Engineer: The target is a DUF1090 domain-containing protein, possibly just one domain of it: MPFYRHTLLLTPVWLLLSTLAMADGARDSCDQRAQALEHDLAFARHAEDTARVNELELALDGVRSGCTGEDVLSQAESRVREGQQMVEQRQQELNEAFDEGDIGQITRKREALEVAIEVLNARIAALKVLLPSAS

The starting design is a 66-residue minibinder: EPNEEGLSEEELPQAISMYKFMKKLAAYKKSFHELRALYKERGASPAAQKLLSDFEKTFQKLDKLA

Predicted complex (target, then binder):
């Protein structure tokens, strides 16, 4: 009895789920993405394309998981936290460049830190859009 | 207010790079204060409170580079 077959089926699912994470903070596009996937899924089911059905079901599950209201806010907060960690890492790399005294490395590491700060600012702006204004 | 007189061709790009960095840091500081004000007015979950606390630590480290 081949008991190893069950472990082979689980590995691709994890990779597919990680690639379907929402990139933006735009809530309105979540319903559009889910609706588009539902239309494609209905077509694939009618054509009896079992492999495509499985792929589309995984994609739809990922979109719906990422598009819940709590998940959207939590993901935006997580992306901001991730950006903070990147800024701290680039800052540490810049400090190391100062210790070495290499002007070229200092310039390159400062530019990398500037990029990380720009990304963080964009993620903060996206998070602020999700917080209702109080007035 | 940097005094830019007498800068070499190598020193001028470094001064321009530092100036651009300082402007980005100021924009970040403003964005963070606006975010903190929104959370303070509305309340912040424990995860959001930790996020804001980590921002303070990161900003203090960045401020030392200026």
């Amino acid at each position: 009895m081949p008991f190893y077959r069950h472990t082979l089926l689980l590995t691709p699912v994890w990779l597919l789920l990680s690639t379907l994470a929402m990139a933006d903070g735009a809530r309105d596009s979540c319903d559009q993405r889910a609706q588009a996937l539902e239309h494609d899924l209905a077509f694939a089911r009618h054509a009896e394309d079992t492999a495509r059905v499985n792929e589309l079901e995984l994609a739809l599950d990922g979109v719906r998981s990422g598009c819940t209201g709590e998940d959207v806010l939590s993901q935006a907060e997580s992306r901001v936290r991730e950006g903070q960690q990147m800024v701290e890492q680039r800052q540490q790399e810049l400090n190391e460049a100062f210790d070495e005294g290499d002007i070229g490395q200092i310039t390159r590491k400062r530019e990398a830190l500037e990029v990380a700060i720009e990304v963080l600012n964009a993620r903060i702006a996206a998070l602020k859009v999700l917080l209702p204004s109080a007035s | 207010e940097p005094n830019e007189e007498g800068l070499s061709e190598e020193e001028l790009p470094q001064a321009i790079s530092m100036y651009k960095f300082m402007k980005k840091l100021a924009a970040y500081k403003k964005s963070f204060h606006e975010l903190r004000a929104l959370y303070k007015e509305r309340g912040a979950s424990p995860a959001a409170q930790k996020l804001l606390s980590d921002f303070e630590k990161t900003f203090q480290k960045l401020d030392k580079l200026a």

What does the site look like?

Analyst: Two binder helices lie against a mostly helical surface. The target offers nonpolar side chains, including Val80, Leu113, Ile117, Leu120, Ile124, Leu127 and Leu131, among charged ones such as Glu77, Arg110, Glu114, Glu118 and Lys128. The binder's first helix runs from target Ile103 to Pro132, while its second mainly follows the stretch from Val80 to Leu94. All structures and binding effects here are predictions, so experiments might show something different.

Engineer: What happens with Phe55 to Asp, in the binder's second helix?

Analyst: Predicted binding is about the same. Phe55 rests against target Val80, Gln84, Leu120 and Ile124, whereas Asp keeps only Gln84, adding a hydrogen bond to it. Elsewhere, binder Ser31 gains a hydrogen bond to target Asn121, and binder Thr58 meets Val87, which may offset the lost ring. The starting design remains the incumbent, the best so far and the base for each new variant.

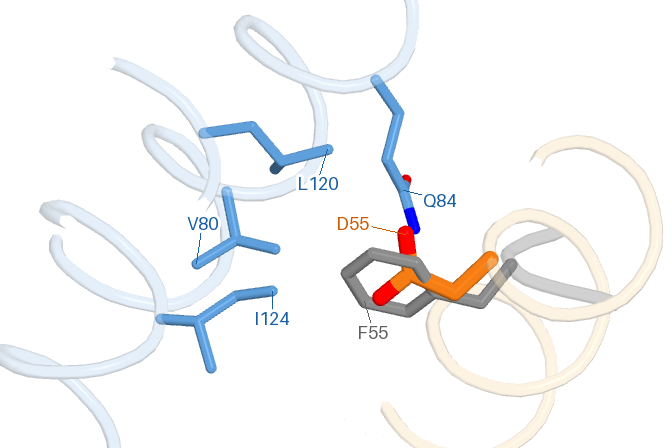
Phe55 to Asp, with the old side chain in gray, the new one in orange, and target Val80, Gln84, Leu120 and Ile124 in blue. Dashes in these pictures mark polar contacts in a single prediction; the discussion ignores those that don't recur across predictions.

Engineer: And Lys24 to Arg, in the first helix?

Analyst: It is expected to make little difference, so the incumbent stays. Both long, positive side chains lie against target Glu114 and Glu118 and form a salt bridge with Glu118.

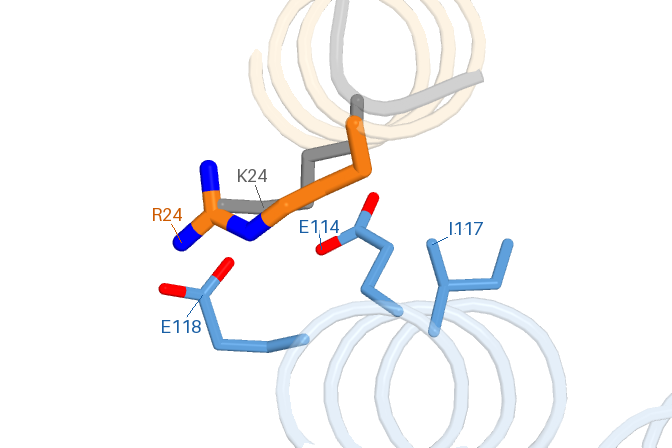
Lys24 to Arg, with target Glu114, Ile117 and Glu118.

Engineer: What about Tyr39 to Trp, farther along that helix?

Analyst: That variant is predicted to bind worse and is dropped. Tyr39 hydrogen-bonds to target Glu77 while contacting Leu127 and Leu131. With Trp, the binder cannot be placed reliably, so its new contacts are unknown. Plausibly the larger ring, lacking a hydroxyl, cannot do both of tyrosine's jobs.

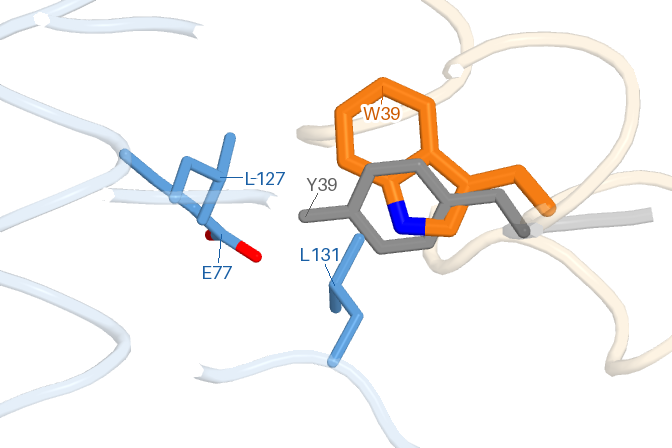
Tyr39 to Trp, with target Glu77, Leu127 and Leu131.

Engineer: How does Glu34 to Gln fare, also in the first helix?

Analyst: Expected binding holds level, and Glu stays. Its salt bridge with target Lys128 becomes a hydrogen bond in the variant, suggesting that a neutral polar partner serves this lysine about as well as a charged one.

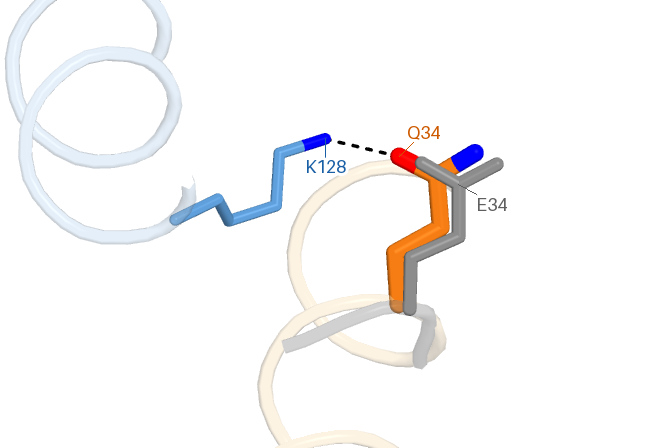
Glu34 to Gln, with target Lys128.

Engineer: And Lys20 to His, earlier in that helix?

Analyst: No real change in binding is predicted. Either residue only grazes target Glu114, so there seems little to gain or lose. The incumbent keeps Lys.

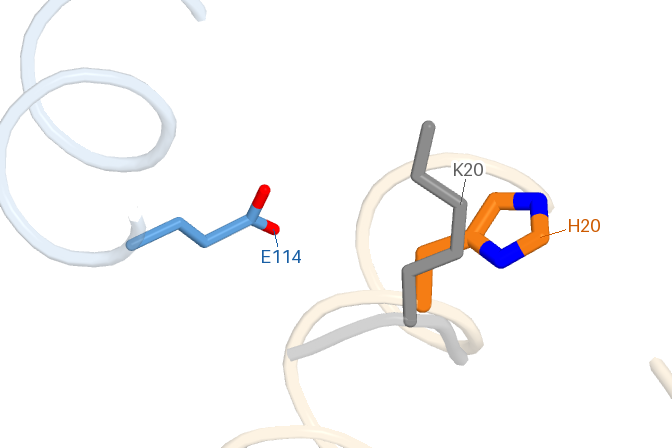
Lys20 to His, with target Glu114.

Engineer: Suppose Phe21 to Pro in the first helix comes with Leu62 to Ile in the second.

Analyst: The pair is expected to hurt, and neither is kept. In the incumbent, Phe21 sits against target Arg110, Leu113 and Glu114, and Leu62 against target Gln91 and Leu113. The variant has no dependable modelled arrangement. Proline is a natural suspect, since it removes the aromatic ring and interrupts helical hydrogen bonding, but isoleucine's different branching could also contribute.

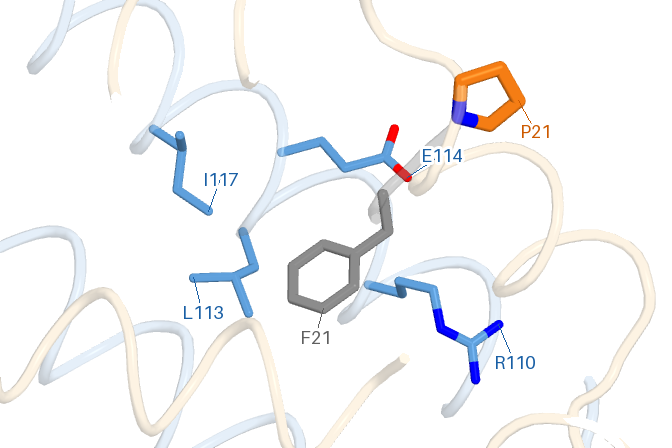
Phe21 to Pro, with the variant laid onto the earlier design's pose beside target Arg110, Leu113, Glu114 and Ile117.

Engineer: What does Ser17 to His do in the first helix?

Analyst: It is predicted to bind much as before. Ser17 just brushes target Arg110 and Glu114, while the larger His settles against Arg110. That closer contact brings no evident advantage, and Ser stays.

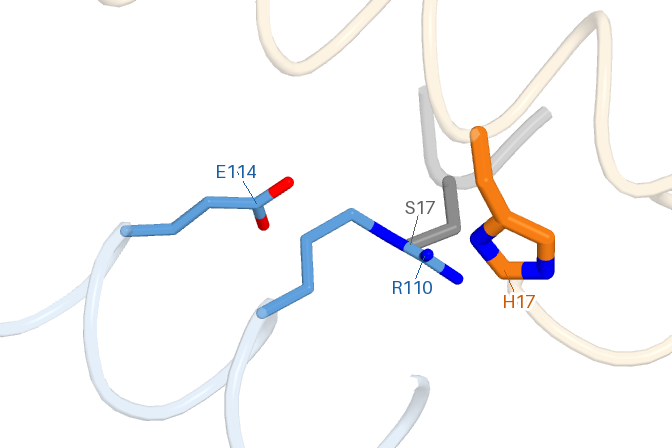
Ser17 to His, with target Arg110 and Glu114.

Engineer: How about Ser31 to Glu with Lys61 to Ile, one in each helix?

Analyst: Together they are expected to be neutral. Ser31 lightly touches target Asn121, Ile124 and Lys128, whereas Glu contacts Ile124 and forms a salt bridge with Lys128. Lys61 skims target Glu88 and Gln91, whereas Ile rests on Gln91. Binder Glu34 also fits more closely against Lys128. These added contacts don't explain the flat result, and neither substitution is carried forward.

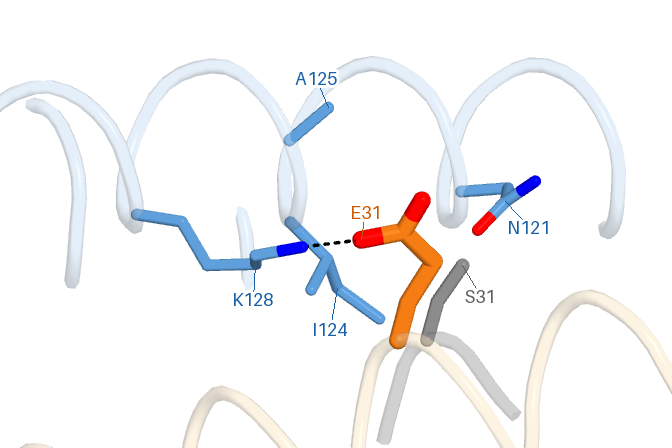
Ser31 to Glu, with target Asn121, Ile124, Ala125 and Lys128.

Engineer: And Tyr28 to Ala, in the middle of the first helix?

Analyst: This variant is predicted to bind better and becomes the incumbent. Tyr28 contacts target Ile117, Leu120, Asn121 and Ile124, while Ala scarcely reaches Ile117 and Asn121. Binder Phe21 also loses its contact with target Glu114, so contacts alone don't account for the gain. One inference is that the bulky ring crowds the interface, and a small residue lets the helices settle together more comfortably.

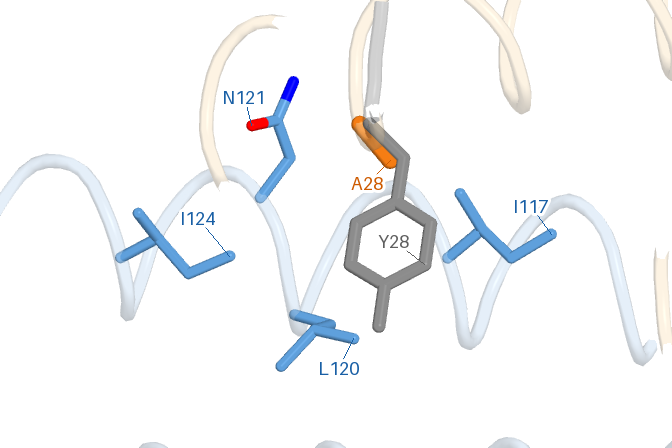
Tyr28 to Ala, with target Ile117, Leu120, Asn121 and Ile124.

Engineer: With Ala28 in place, what about Ala48 to Lys in the second helix?

Analyst: It is expected to hurt, so Ala48 stays. Alanine hardly reaches target Glu77, and Lys forms a salt bridge with it, but binder Tyr39 loses contact with target Leu127. Because Glu77 is also Tyr39's hydrogen-bond partner, the lysine may disturb an arrangement worth more than the new charge pair.

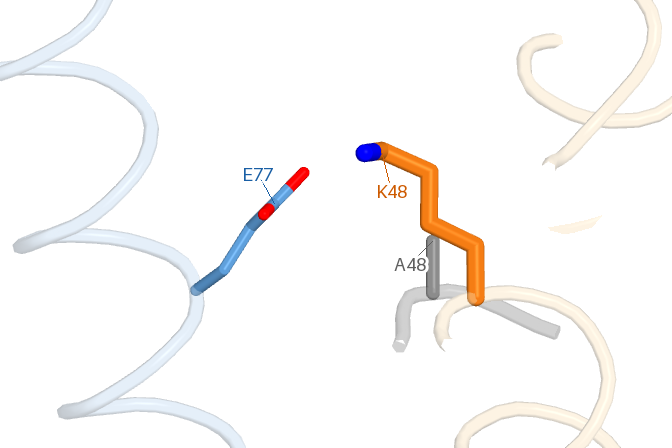
Ala48 to Lys, with target Glu77.

Engineer: Back in the first helix, what comes of Ser31 to Thr?

Analyst: Predicted binding is essentially unchanged. In this incumbent, Ser31 hydrogen-bonds to target Asn121 and contacts Ile124. Thr preserves both and reaches Ala125, while binder Ala28 gains contact with Asn121. The extra methyl group appears tolerated without adding much, so Ser remains.

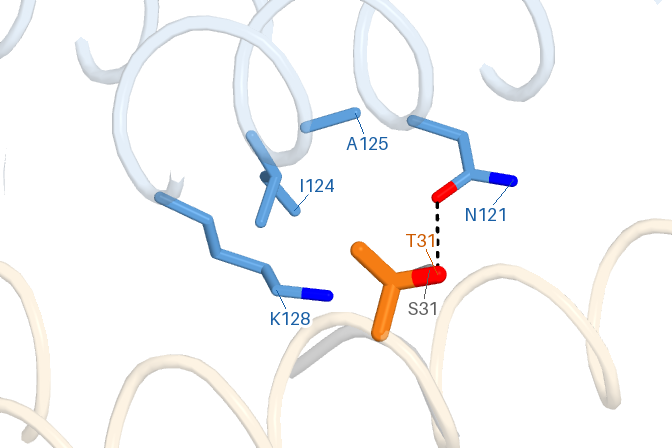
Ser31 to Thr, with target Asn121, Ile124, Ala125 and Lys128.

Engineer: And Glu41 to Ile, near that helix's end?

Analyst: It is expected neither to help nor to hurt, and it isn't kept. Glu41 makes only glancing contact with target loop residues Ser133 and Ala134, and Ile has no consistent partner. The position looks peripheral.

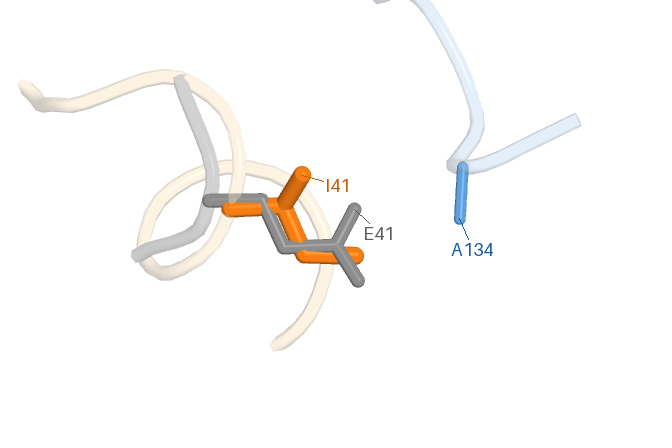
Glu41 to Ile, with the old binder laid onto the new pose near target Ala134.

Engineer: What about Lys24 to Ala, in the same helix?

Analyst: That variant is predicted to bind far better, so the incumbent now carries Ala24 and Ala28. Lysine's contacts with target Glu114 and Glu118 disappear, salt bridge included, and Ala sits against Ile117. Binder Met18 gains contact with target Arg110, as does binder Lys20 with Glu114. Since Arg was no improvement on Lys, a long charged side chain may hold the helix away, while a small nonpolar one lets it seat. Arg was tried with Tyr28 still present, though, so the comparison is imperfect.

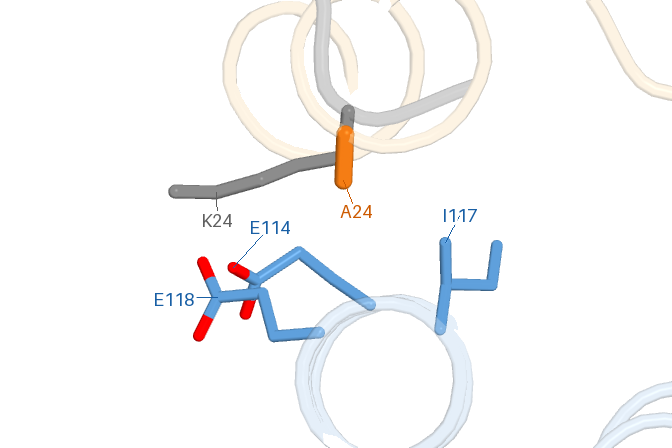
Lys24 to Ala, with target Glu114, Ile117 and Glu118.

Engineer: How do Ala28 to Ser and Phe55 to Leu do together, across the two helices?

Analyst: They are expected to help, and both join Ala24 in the incumbent. Ser28 rests against target Asn121, which Ala only brushed. Leu55 keeps phenylalanine's contacts with target Val80, Gln84 and Leu120 but gives up Ile124. Elsewhere, binder Thr58 gains target Val87, binder Leu62 loses Gln91, and binder Lys50 approaches the similarly charged Arg81. A small polar residue may suit Asn121, and leucine may fit the nonpolar patch more easily, but neither substitution can be credited alone.

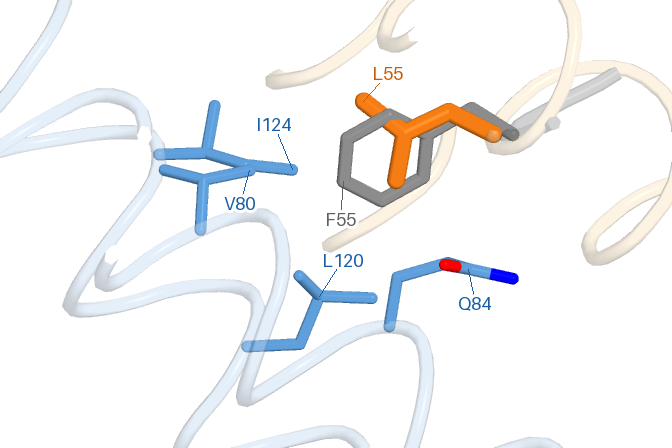
Phe55 to Leu, with target Val80, Gln84, Leu120 and Ile124.

Engineer: And Met18 to Arg in the first helix, with Leu55 to Gly in the second?

Analyst: Worse binding is predicted, so the incumbent stands. Arg18 contacts target Arg110 as Met did, while Gly55 loses target Val80 and Leu120 and only grazes Gln84. Binder Thr58 loses a hydrogen bond to Gln84, although binder Leu51 gains a backbone one, and binder Phe32 and Leu62 pick up target Ile124 and Gln91 respectively. Glycine may loosen the helix, or the neighbouring arginines may repel. Lost nonpolar contact alone is a doubtful explanation, because Asp55 was tolerated earlier.

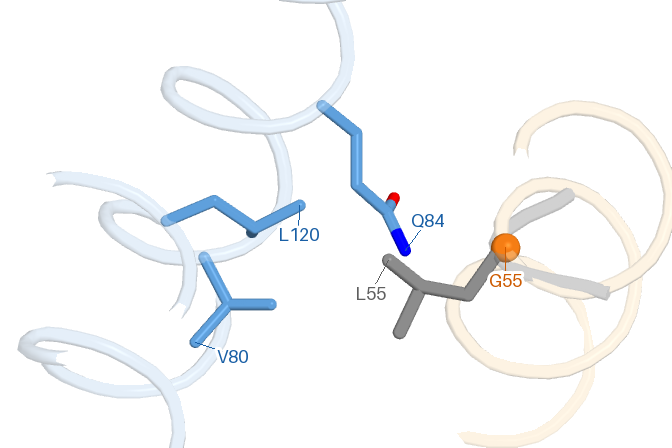
Leu55 to Gly, with target Val80, Gln84 and Leu120.

Engineer: What does Leu38 to Phe do, late in the first helix?

Analyst: Expected binding stays about level, and Leu is retained. Both side chains lie against target Lys128 and Leu131, and binder Glu41 gains contact with Ala134. Either hydrophobic shape seems adequate.

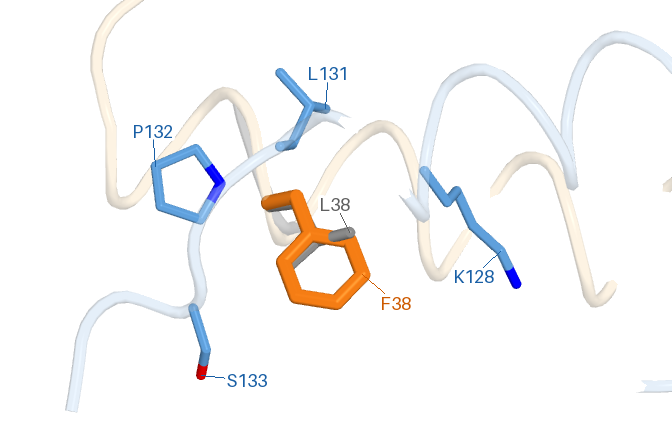
Leu38 to Phe, with target Lys128, Leu131, Pro132 and Ser133.

Engineer: How about Gln14 to Phe in the first helix, with Leu51 to Met in the second?

Analyst: The variant is predicted to bind about as well as the incumbent, and neither substitution is kept. Gln14 contacts target Ile103, and Phe adds Ile106 and Arg110, with a backbone hydrogen bond to the latter. Met51 retains leucine's contacts with target Glu77, Val80 and Arg81 and adds Leu127. Binder Ser17 also touches and hydrogen-bonds to Arg110, and binder Leu62 regains Gln91. Why the broader contact brings no benefit is unclear.

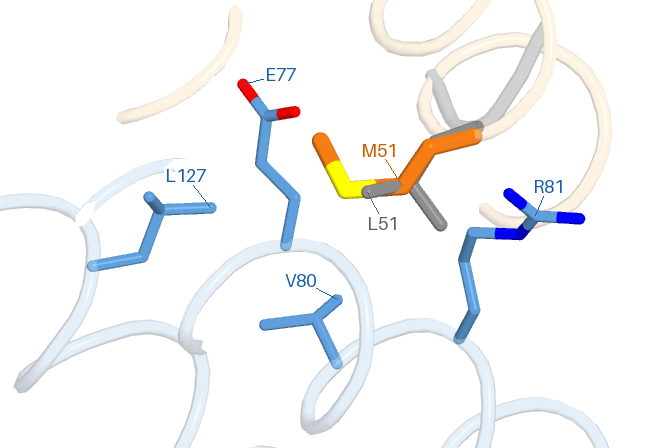
Leu51 to Met, with target Glu77, Val80, Arg81 and Leu127.

Engineer: Which design comes out best overall?

Analyst: The one that differs from the start by Lys24 to Ala, Tyr28 to Ser and Phe55 to Leu. It is predicted to bind far better than the start, with a confidently modelled interface. Its sequence is: EPNEEGLSEEELPQAISMYKFMKALAASKKSFHELRALYKERGASPAAQKLLSDLEKTFQKLDKLA

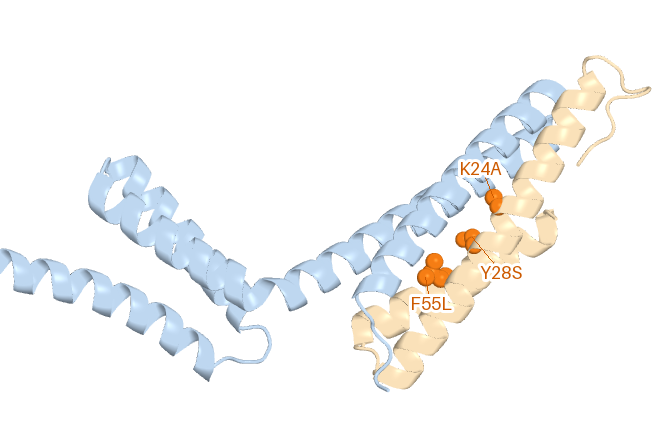
The whole final complex, with the target in pale blue, the binder in pale orange, and side chains that differ from the start as orange spheres.

Engineer: So what does this target want from a binder?

Analyst: The predictions favor nonpolar side chains along its hydrophobic stripe. Binder Phe21 and Leu62 cover target Leu113 and Ile117, binder Leu35 and Leu38 cover the stretch from Ile124 to Leu131, and binder Leu51 and Leu55 meet Val80. Binder Tyr39 combines nonpolar contact with a hydrogen bond to target Glu77. Polar partners line the stripe: Ser or Thr at binder position 31 for target Asn121, Glu or Gln at 34 for Lys128, and Thr at 58 for Gln84 and Glu88.

Opposite target Ile117 and Asn121, the predictions favor small residues, Ala at binder position 24 and Ala or Ser at 28, over long or bulky ones. They disfavor Trp at 39 and Lys at 48. Proline at 21 and glycine at 55 also look risky, though each appears only alongside another substitution. Extra contacts and salt bridges do not reliably improve predicted binding here, and the clearest gains come from shortening side chains in the middle of the first helix.